The target is a GIY-YIG nuclease family protein.

Target sequence: MGQSQWYVYLLRGRQRRFYCGITTDLERRVWEHNNDQSRASKCAWACRPLVLVWSTPAESRAEASRIEARIKRLRRPQKQQLVKGELQLKDLTG

Starting nanobody, numbered sequentially along the chain: QVQLQESGGGLVQAGGSLRLSCAASGNFFSLFEMGWYRQAPGKEREFVAAIDRVGYTEYADSVKGRFTISRDNAKNTVYLQMNSLKPEDTAVYYCASGGQSYWGQGTQVTVSS

Backbone model:
């Protein structure tokens, strides 16, 4: 108890735009972005409906934040490659 | 908890067909992209097909024209219809949810010549 599993995640929304975030509960967070404006990020809310298309566990919130930052720098085609497994997280070092 | 359960695997002769099913628990079906991956002996797991909540699909080049992914939102189930099967399609097939976030246990497909 006390230590929740952190995840970095990608959602895909309207016009196949991506949203990246971190959470300890993937189902709850995706639901919030789609259904609870007060708990949704502004960018995610605007892109509804949103679908979870990728995630990875992280050892800590700090690690999750570092991974999130790297993924946010990816261009849209690279995010799609990540989703399909054609690009892997380990290949993003640097 | 995320639970994915595959069924429909088995032994089939080349040129034959199989339909795989994946039942998903909870509300994941409307929130998560669903897909199929496969792993042949001695090879890495590879992407086969994916479908999103509005019905857009993607396929690996090796299966285009032979495999069809579909979903039944009322039953929280995704299907993989596999036609014109080849020995090269022999693998354990895995249902996946949220891209590669959750995995089923896999179902064996064996295509004999």
């Amino acid at each position: 108890m006390g230590q929740s599993q952190w995840y970095v995640y990608l959602l895909r929304g309207r016009q196949r735009r991506f949203y990246c975030g971190i959470t300890t509960d993937l189902e709850r967070r995706v639901w919030e972005h789609n259904n609870d404006q007060s708990r949704a990020s502004k960018c995610a809310w605007a892109c509804r409906p949103l679908v979870l298309v990728w995630s990875t566990p992280a050892e800590s919130r700090a690690e999750a934040s570092r991974i999130e930052a790297r993924i946010k720098r990816l261009r849209r085609p690279q995010k799609q490659q990540l989703v399909k497994g054609e690009l892997q997280l380990k290949d993003l070092t640097g | 908890q995320v639970q994915l359960q595959e069924s429909g695997g088995g032994l089939v002769q080349a040129g034959g067909s199989l339909r795989l099913s994946c039942a998903a628990s909870g509300n994941f079906f409307s929130l998560f992209e669903m897909g199929w991956y496969r792993q042949a002996p001695g090879k890495e797991r590879e992407f086969v097909a994916a479908i999103d909540r509005v019905g857009y699909t993607e396929y690996a080049d090796s299966v285009k024209g032979r495999f069809t992914i579909s979903r039944d939102n009322a039953k929280n189930t995704v299907y993989l219809q596999m036609n014109s099967l080849k020995p090269e399609d022999t693998a354990v097939y895995y249902c996946a949810s949220g891209g590669q976030s959750y995995w089923g246990q896999g179902t064996q497909v064996t295509v004999s010549s």

All the structures and binding outcomes that follow come from computation, and none has been measured.

The first step applies F32W+E33S+G98K to the starting nanobody, the initial baseline, and ranks far worse. In the baseline, CDR1 residue F32 rests on target L52, E33 forms a salt bridge with target R12, and G98 in CDR3 hydrogen-bonds backbone to backbone with target W54. Serine cannot keep the salt bridge, and the larger side chains may crowd the target's strand, but the variant has no reliable pose in which to check this.

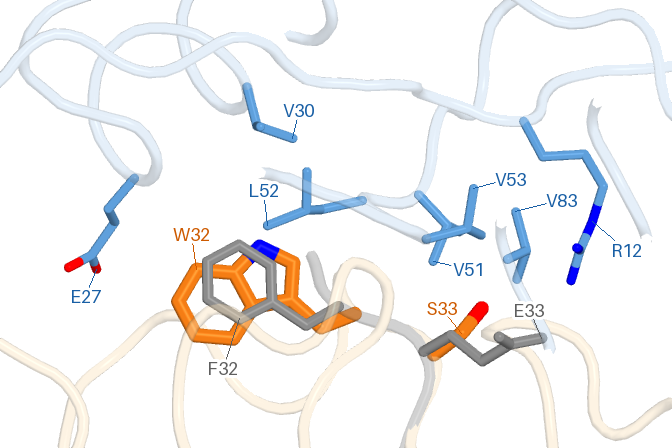
F32W and E33S laid onto the baseline pose near target R12, L52 and V53, with old side chains gray, new ones orange and target residues blue. Throughout, dashed lines are the polar contacts of just the one model drawn; only those that persist from model to model count as bonds in the text.

F28P+F32L+S101V is likewise predicted to bind much more weakly, and its placement is uncertain. The edits shrink the side chain against target L52, stiffen CDR1 with proline, and remove the CDR3 hydroxyl at position 101, where serine hydrogen-bonds to target S55.

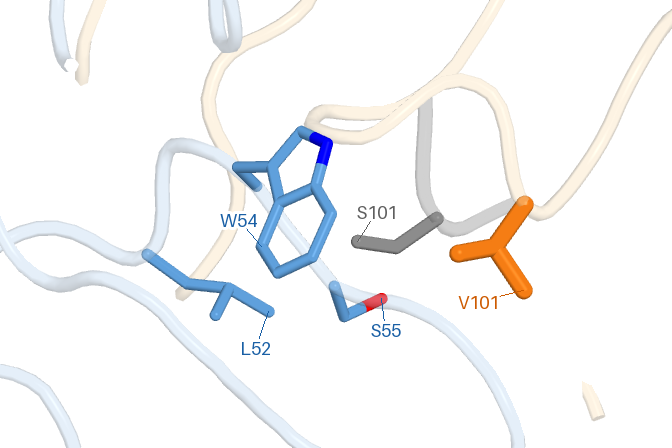
S101V with target L52, W54 and S55.

The calculation strongly disfavors G99S+S101G+Y102A, all in CDR3. In the baseline, G99 pairs with the backbone of target V53, S101 bonds to target S55, and Y102 lies against L26 in a target helix. No dependable complex emerges, perhaps because the loop gives up polar and nonpolar anchors together.

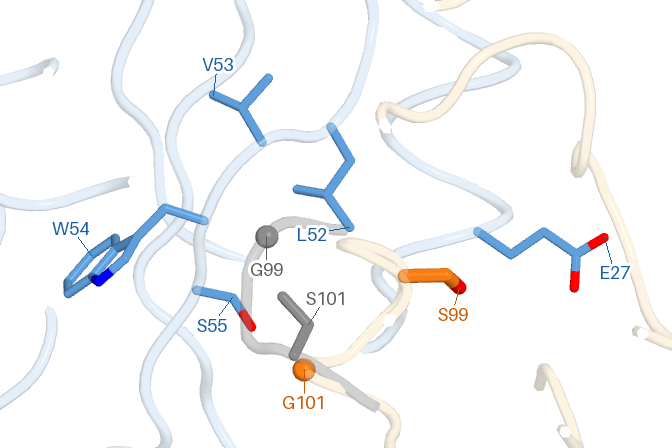
S101G and G99S laid onto the baseline pose beside target V53, W54 and S55.

F28P+E33Y+S101R ranks worse. Y33 trades the salt bridge with target R12 for packing against target V51, V53 and V83, while R101 leaves target S55 to reach L26 and pair with E27. P28 makes no lasting contact. The pose shifts, and although binder N27, F29 and S30 find the target helix, L31 and F32 lose their hold on target V30 and L52. The new contacts apparently do not repay the loss of backbone pairing with L52.

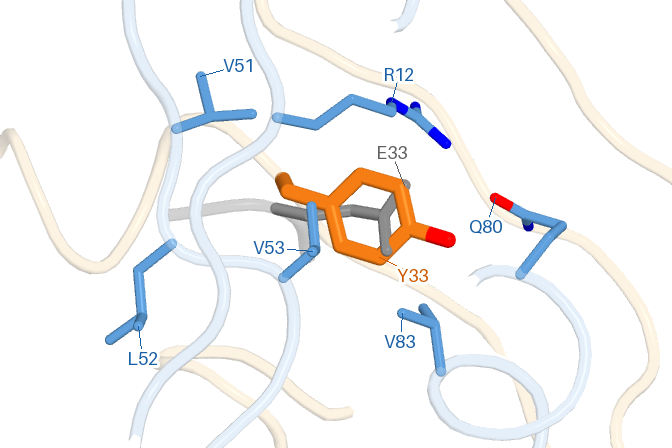
E33Y among target R12, V51, V53 and V83.

With D52R+S101K+Y102F, predicted binding is much weaker and no pose can be trusted. D52 in CDR2 forms a salt bridge with target R12, so arginine here would bring like charges together. The CDR3 edits also remove hydroxyls from the residues facing target S55 and L26, leaving the cause unresolved.

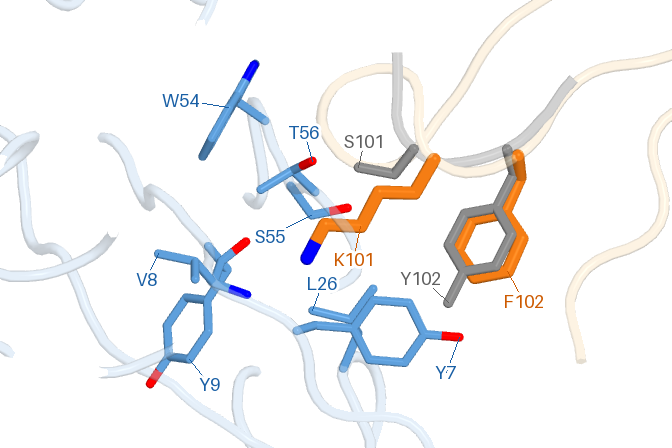
S101K and Y102F laid onto the baseline pose near target L26, W54 and S55.

L31V+F32K+Y102H is predicted to be strongly deleterious. The original residues cover nonpolar target side chains: V30, L52 and L26, respectively. Shorter or more polar replacements plausibly cover them less well, though the complex is too uncertain to show how.

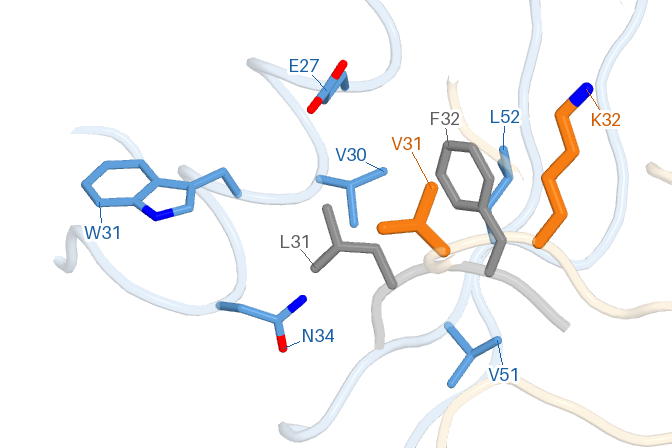
L31V and F32K with target V30, W31 and L52.

F32V+E33V+S101Q also ranks far below the baseline, without a credible pose. The valines remove the ring on target L52 and the charge facing target R12, while glutamine may be too long to reproduce serine's bonding to target S55.

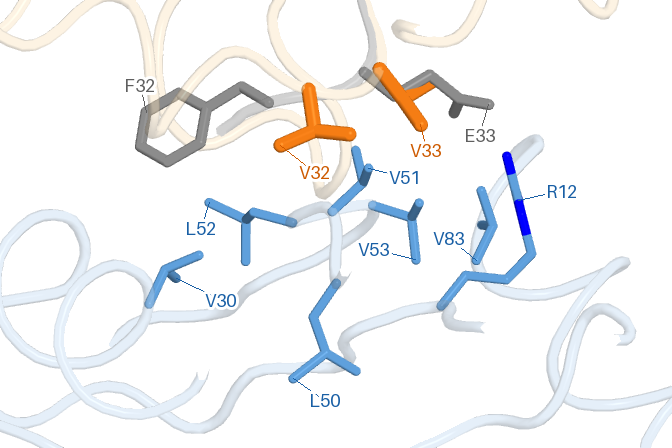
E33V and F32V laid onto the baseline pose near target R12, L52 and V53.

F28R+L31F+E33L is predicted to bind more tightly and becomes the baseline. Where F28 only grazed target E27, R28 lies against target W31. F31 keeps the contact with target V30 and the backbone bond to L52, and extends to N34. L33 gives up the salt bridge with target R12 but retains its backbone bond to L52 and its packing on V53. In the framework, Y37 meets target K84; in CDR2, E58 gains a salt bridge with target R16; and in CDR3, G99 loses its bond to target V53. Fuller coverage of the helix and a nonpolar neighbor for V53 may explain the gain, but no edit is tested alone.

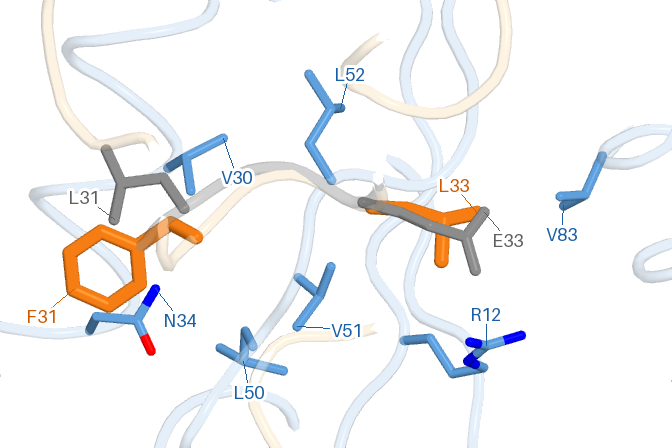
L31F and E33L with target R12, V30, N34 and L52.

On this baseline, N27R+Q100T+S101Y is strongly disfavored. R27 finds no steady partner, and T100 loses glutamine's hydrogen bonds to the backbone of target L82 and V83. Y101 exchanges bonding to target S55 for packing against target Y7, L26 and L52. Binder D52 also loses target R12, which pairs with binder E58 instead. Added nonpolar contact seems a poor substitute for the CDR3 hydrogen bonds.

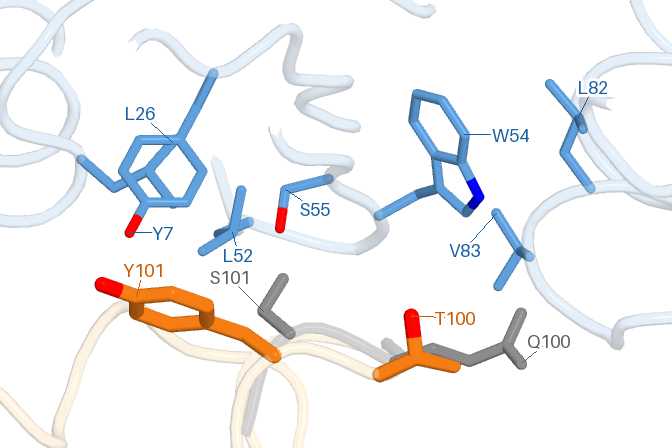
S101Y and Q100T near target Y7, L26, S55, L82 and V83.

N27H+R28V+S101T ranks better and is carried forward as the baseline. H27 rests on target E27 and hydrogen-bonds to its backbone, where asparagine made only glancing contact. V28 relinquishes target W31, which binder F31 now touches. T101 keeps a hydrogen bond to target S55 and adds packing against S55 and L52, as suits a side chain bearing both a hydroxyl and a methyl group. Binder G99 also recovers its backbone bond to target V53. Any of these changes may contribute.

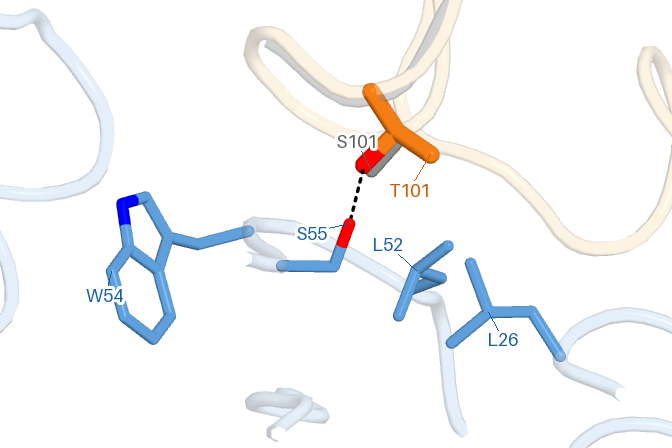
S101T beside target L52, W54 and S55.

F31V+F32E+G98N is predicted to weaken binding. V31 loses phenylalanine's contacts with target V30, W31 and N34, and N98 no longer pairs with target W54. E32 touches target V51 and bonds to the L52 backbone, but binder L33 loses its own bond there. Binder F29 moves onto the helix, apparently without making up for the disrupted strand pairing.

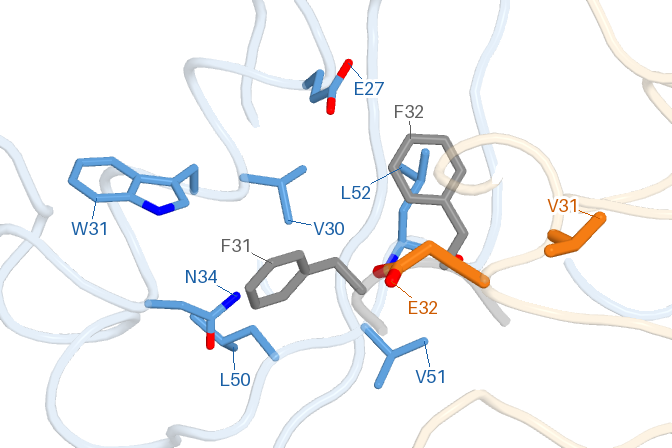
F32E and F31V with target V30, W31, N34 and L52.

The next step, F32G+L33F+T101V, ranks far worse. G32 abandons target E27 and L52, and binder F31 takes over those contacts while leaving target V30, W31 and N34. F33 reaches target V83 but loses the backbone bond to L52, and V101 has no hydroxyl for target S55. The rearrangement suggests that the ring at 32 helps keep its neighbors in place.

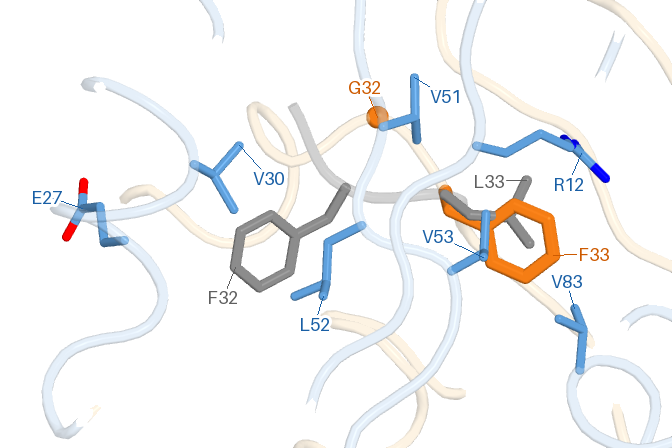
L33F and F32G near target E27, L52, V53 and V83.

F31L+L33D+V54S is predicted to be strongly deleterious. Yet the contacts change little: L31 loses target N34, D33 keeps leucine's contacts with target L52 and V53, and S54 in CDR2 gives up a marginal touch on target P49. They do not explain so large a drop. One possible cost is placing aspartate's short, charged side chain against V53 without the salt bridge that glutamate once made to target R12.

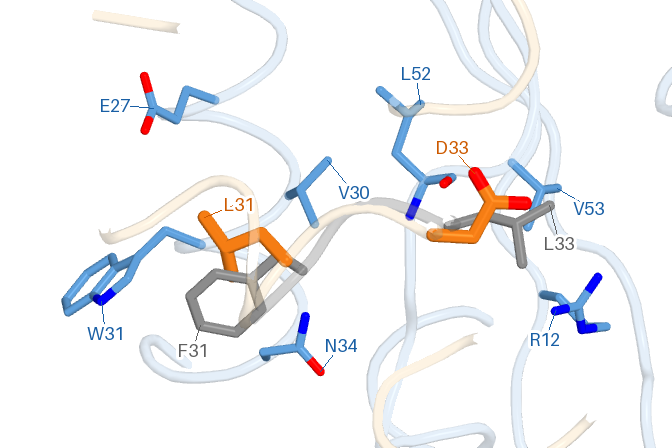
F31L and L33D with target R12, V30, N34 and V53.

For D52Y+G98I+T101Y, the calculation gives much weaker binding and no settled pose. Y52 cannot form a salt bridge with target R12, while isoleucine and tyrosine add bulk where CDR3 bonds to target W54 and S55. Crowding along this strand is a plausible cause.

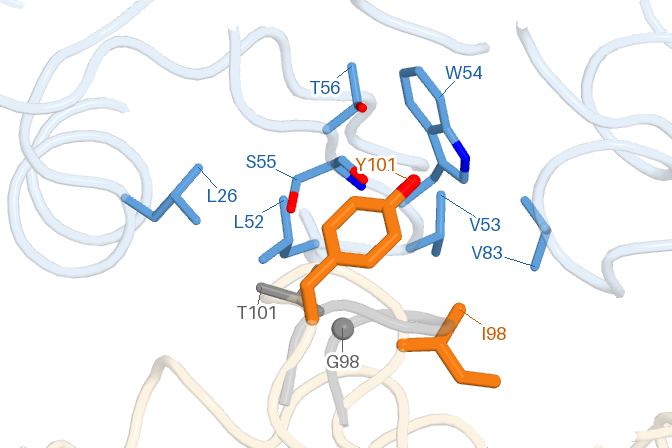
T101Y and G98I laid onto the baseline pose near target L52, W54 and S55.

H27F+F31N+F32I falls far below the baseline in rank. F27 still touches target E27 but cannot supply histidine's hydrogen bond. N31 retains target V30 and the L52 backbone while losing W31 and N34, and I32 keeps target L52 but loses E27. Binder T101 also slips off L52. Most of the losses lie on the helix, suggesting that strand pairing alone is insufficient.

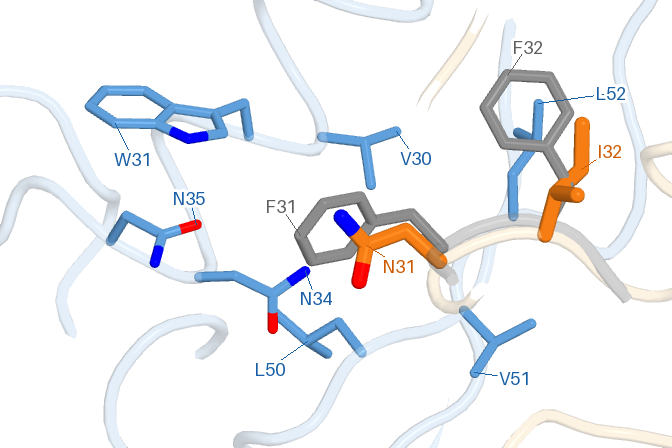
F31N and F32I near target V30, W31, N34 and L52.

F31L+D52N+R53L is disfavored. L31 no longer reaches target W31 or N34, neutral N52 loses target R12 and V51, and binder G99 loses its bond to target V53. L53 preserves arginine's packing against target P49 and V51, so the smaller side chain at 31 and the missing salt bridge are the likelier causes.

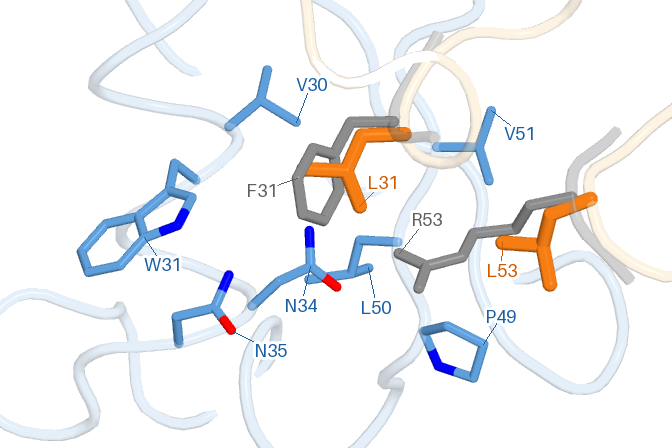
F31L and R53L with target V30, W31, P49 and V51.

H27K+L33M+G99F is predicted to bind much more weakly, and the model cannot place it reliably. Flexible side chains replace those against target E27 and V53. A ring also appears at 99, where glycine's backbone pairs with V53 and space may be limited.

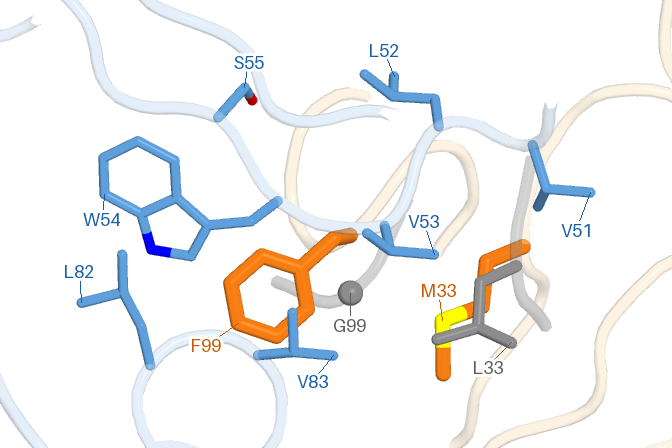
G99F and L33M near target L52, V53 and W54.

F32A+G98S+G99D ranks far worse, again with no trustworthy pose. Alanine removes the ring lying on target E27 and L52, and the other edits replace the glycines paired with target W54 and V53. Even small side chains may hinder that close approach, although the loss of F32 could itself be responsible.

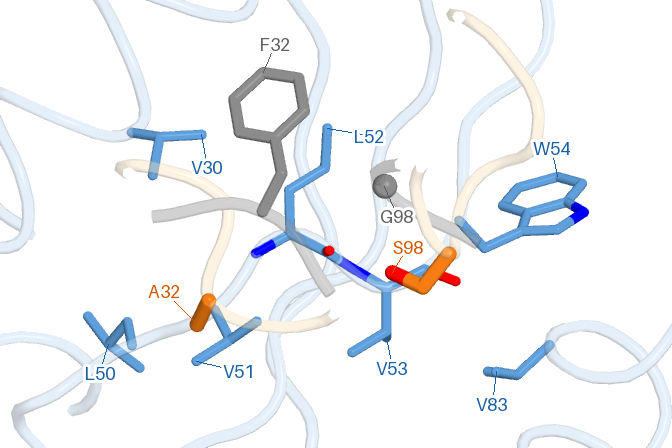
F32A and G98S laid onto the baseline pose near target L52, V53 and W54.

R53Y+Q100G+T101Y is strongly disfavored by the calculation. Y53 keeps the contacts with target P49 and V51, but G100 loses the bonds to target L82 and V83, and Y101 leaves target L52 and S55 for Y7 and L26. Binder G98 and Y37 also lose their hydrogen bonds to target W54 and V83. As with the earlier tyrosine at 101, CDR3 appears to pay for new packing with its hydrogen bonds.

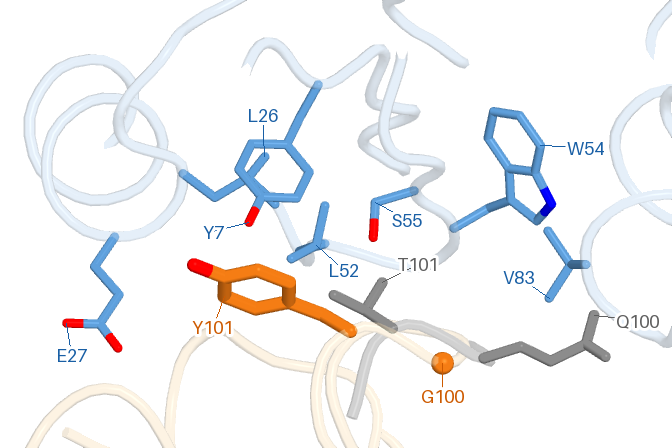
T101Y and Q100G with target Y7, L26, S55 and V83.

The best design overall comes from the tenth step and differs from the start by N27H+F28V+L31F+E33L+S101T. It ranks better than the starting nanobody and has a confidently predicted interface.

Final sequence: QVQLQESGGGLVQAGGSLRLSCAASGHVFSFFLMGWYRQAPGKEREFVAAIDRVGYTEYADSVKGRFTISRDNAKNTVYLQMNSLKPEDTAVYYCASGGQTYWGQGTQVTVSS

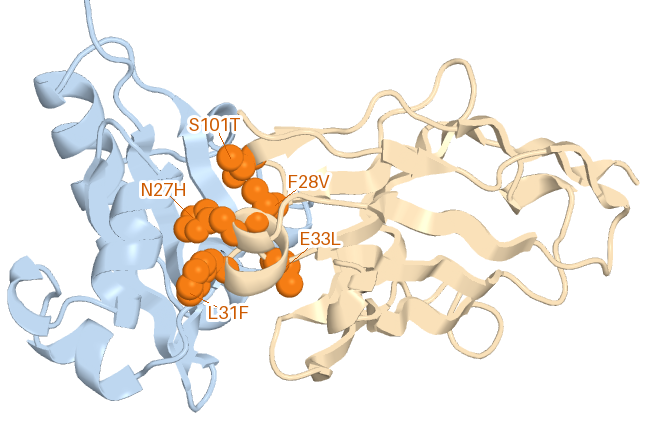
The final complex, with the target pale blue, the binder pale orange and the side chains that differ from the start as orange spheres.

The predictions favor a binder that pairs its backbone with the target strand from L52 to W54, using positions 31 and 33 in CDR1 and glycines 98 and 99 in CDR3. Around that pairing, they favor phenylalanine at 31 to cover target V30, W31 and N34, phenylalanine at 32 against target E27 and L52, and leucine at 33 against target V53. The preferred polar partners are histidine at 27 for the backbone of target E27, aspartate at 52 for target R12, glutamine at 100 for the backbone of target L82 and V83, and a small hydroxyl-bearing residue such as threonine at 101 for target S55. Binder R53 covers target P49 and V51, while Y37, F47 and E58 hold the helix carrying target Q80, V83 and K84.

The predictions disfavor designs that replace F32 or either glycine, shrink residue 31, place aspartate at 33, remove the negative charge at 52, or put a bulky or hydroxyl-free residue at 101. Because every step combines edits, these preferences are inferred from groups of changes and are not established for any one position alone.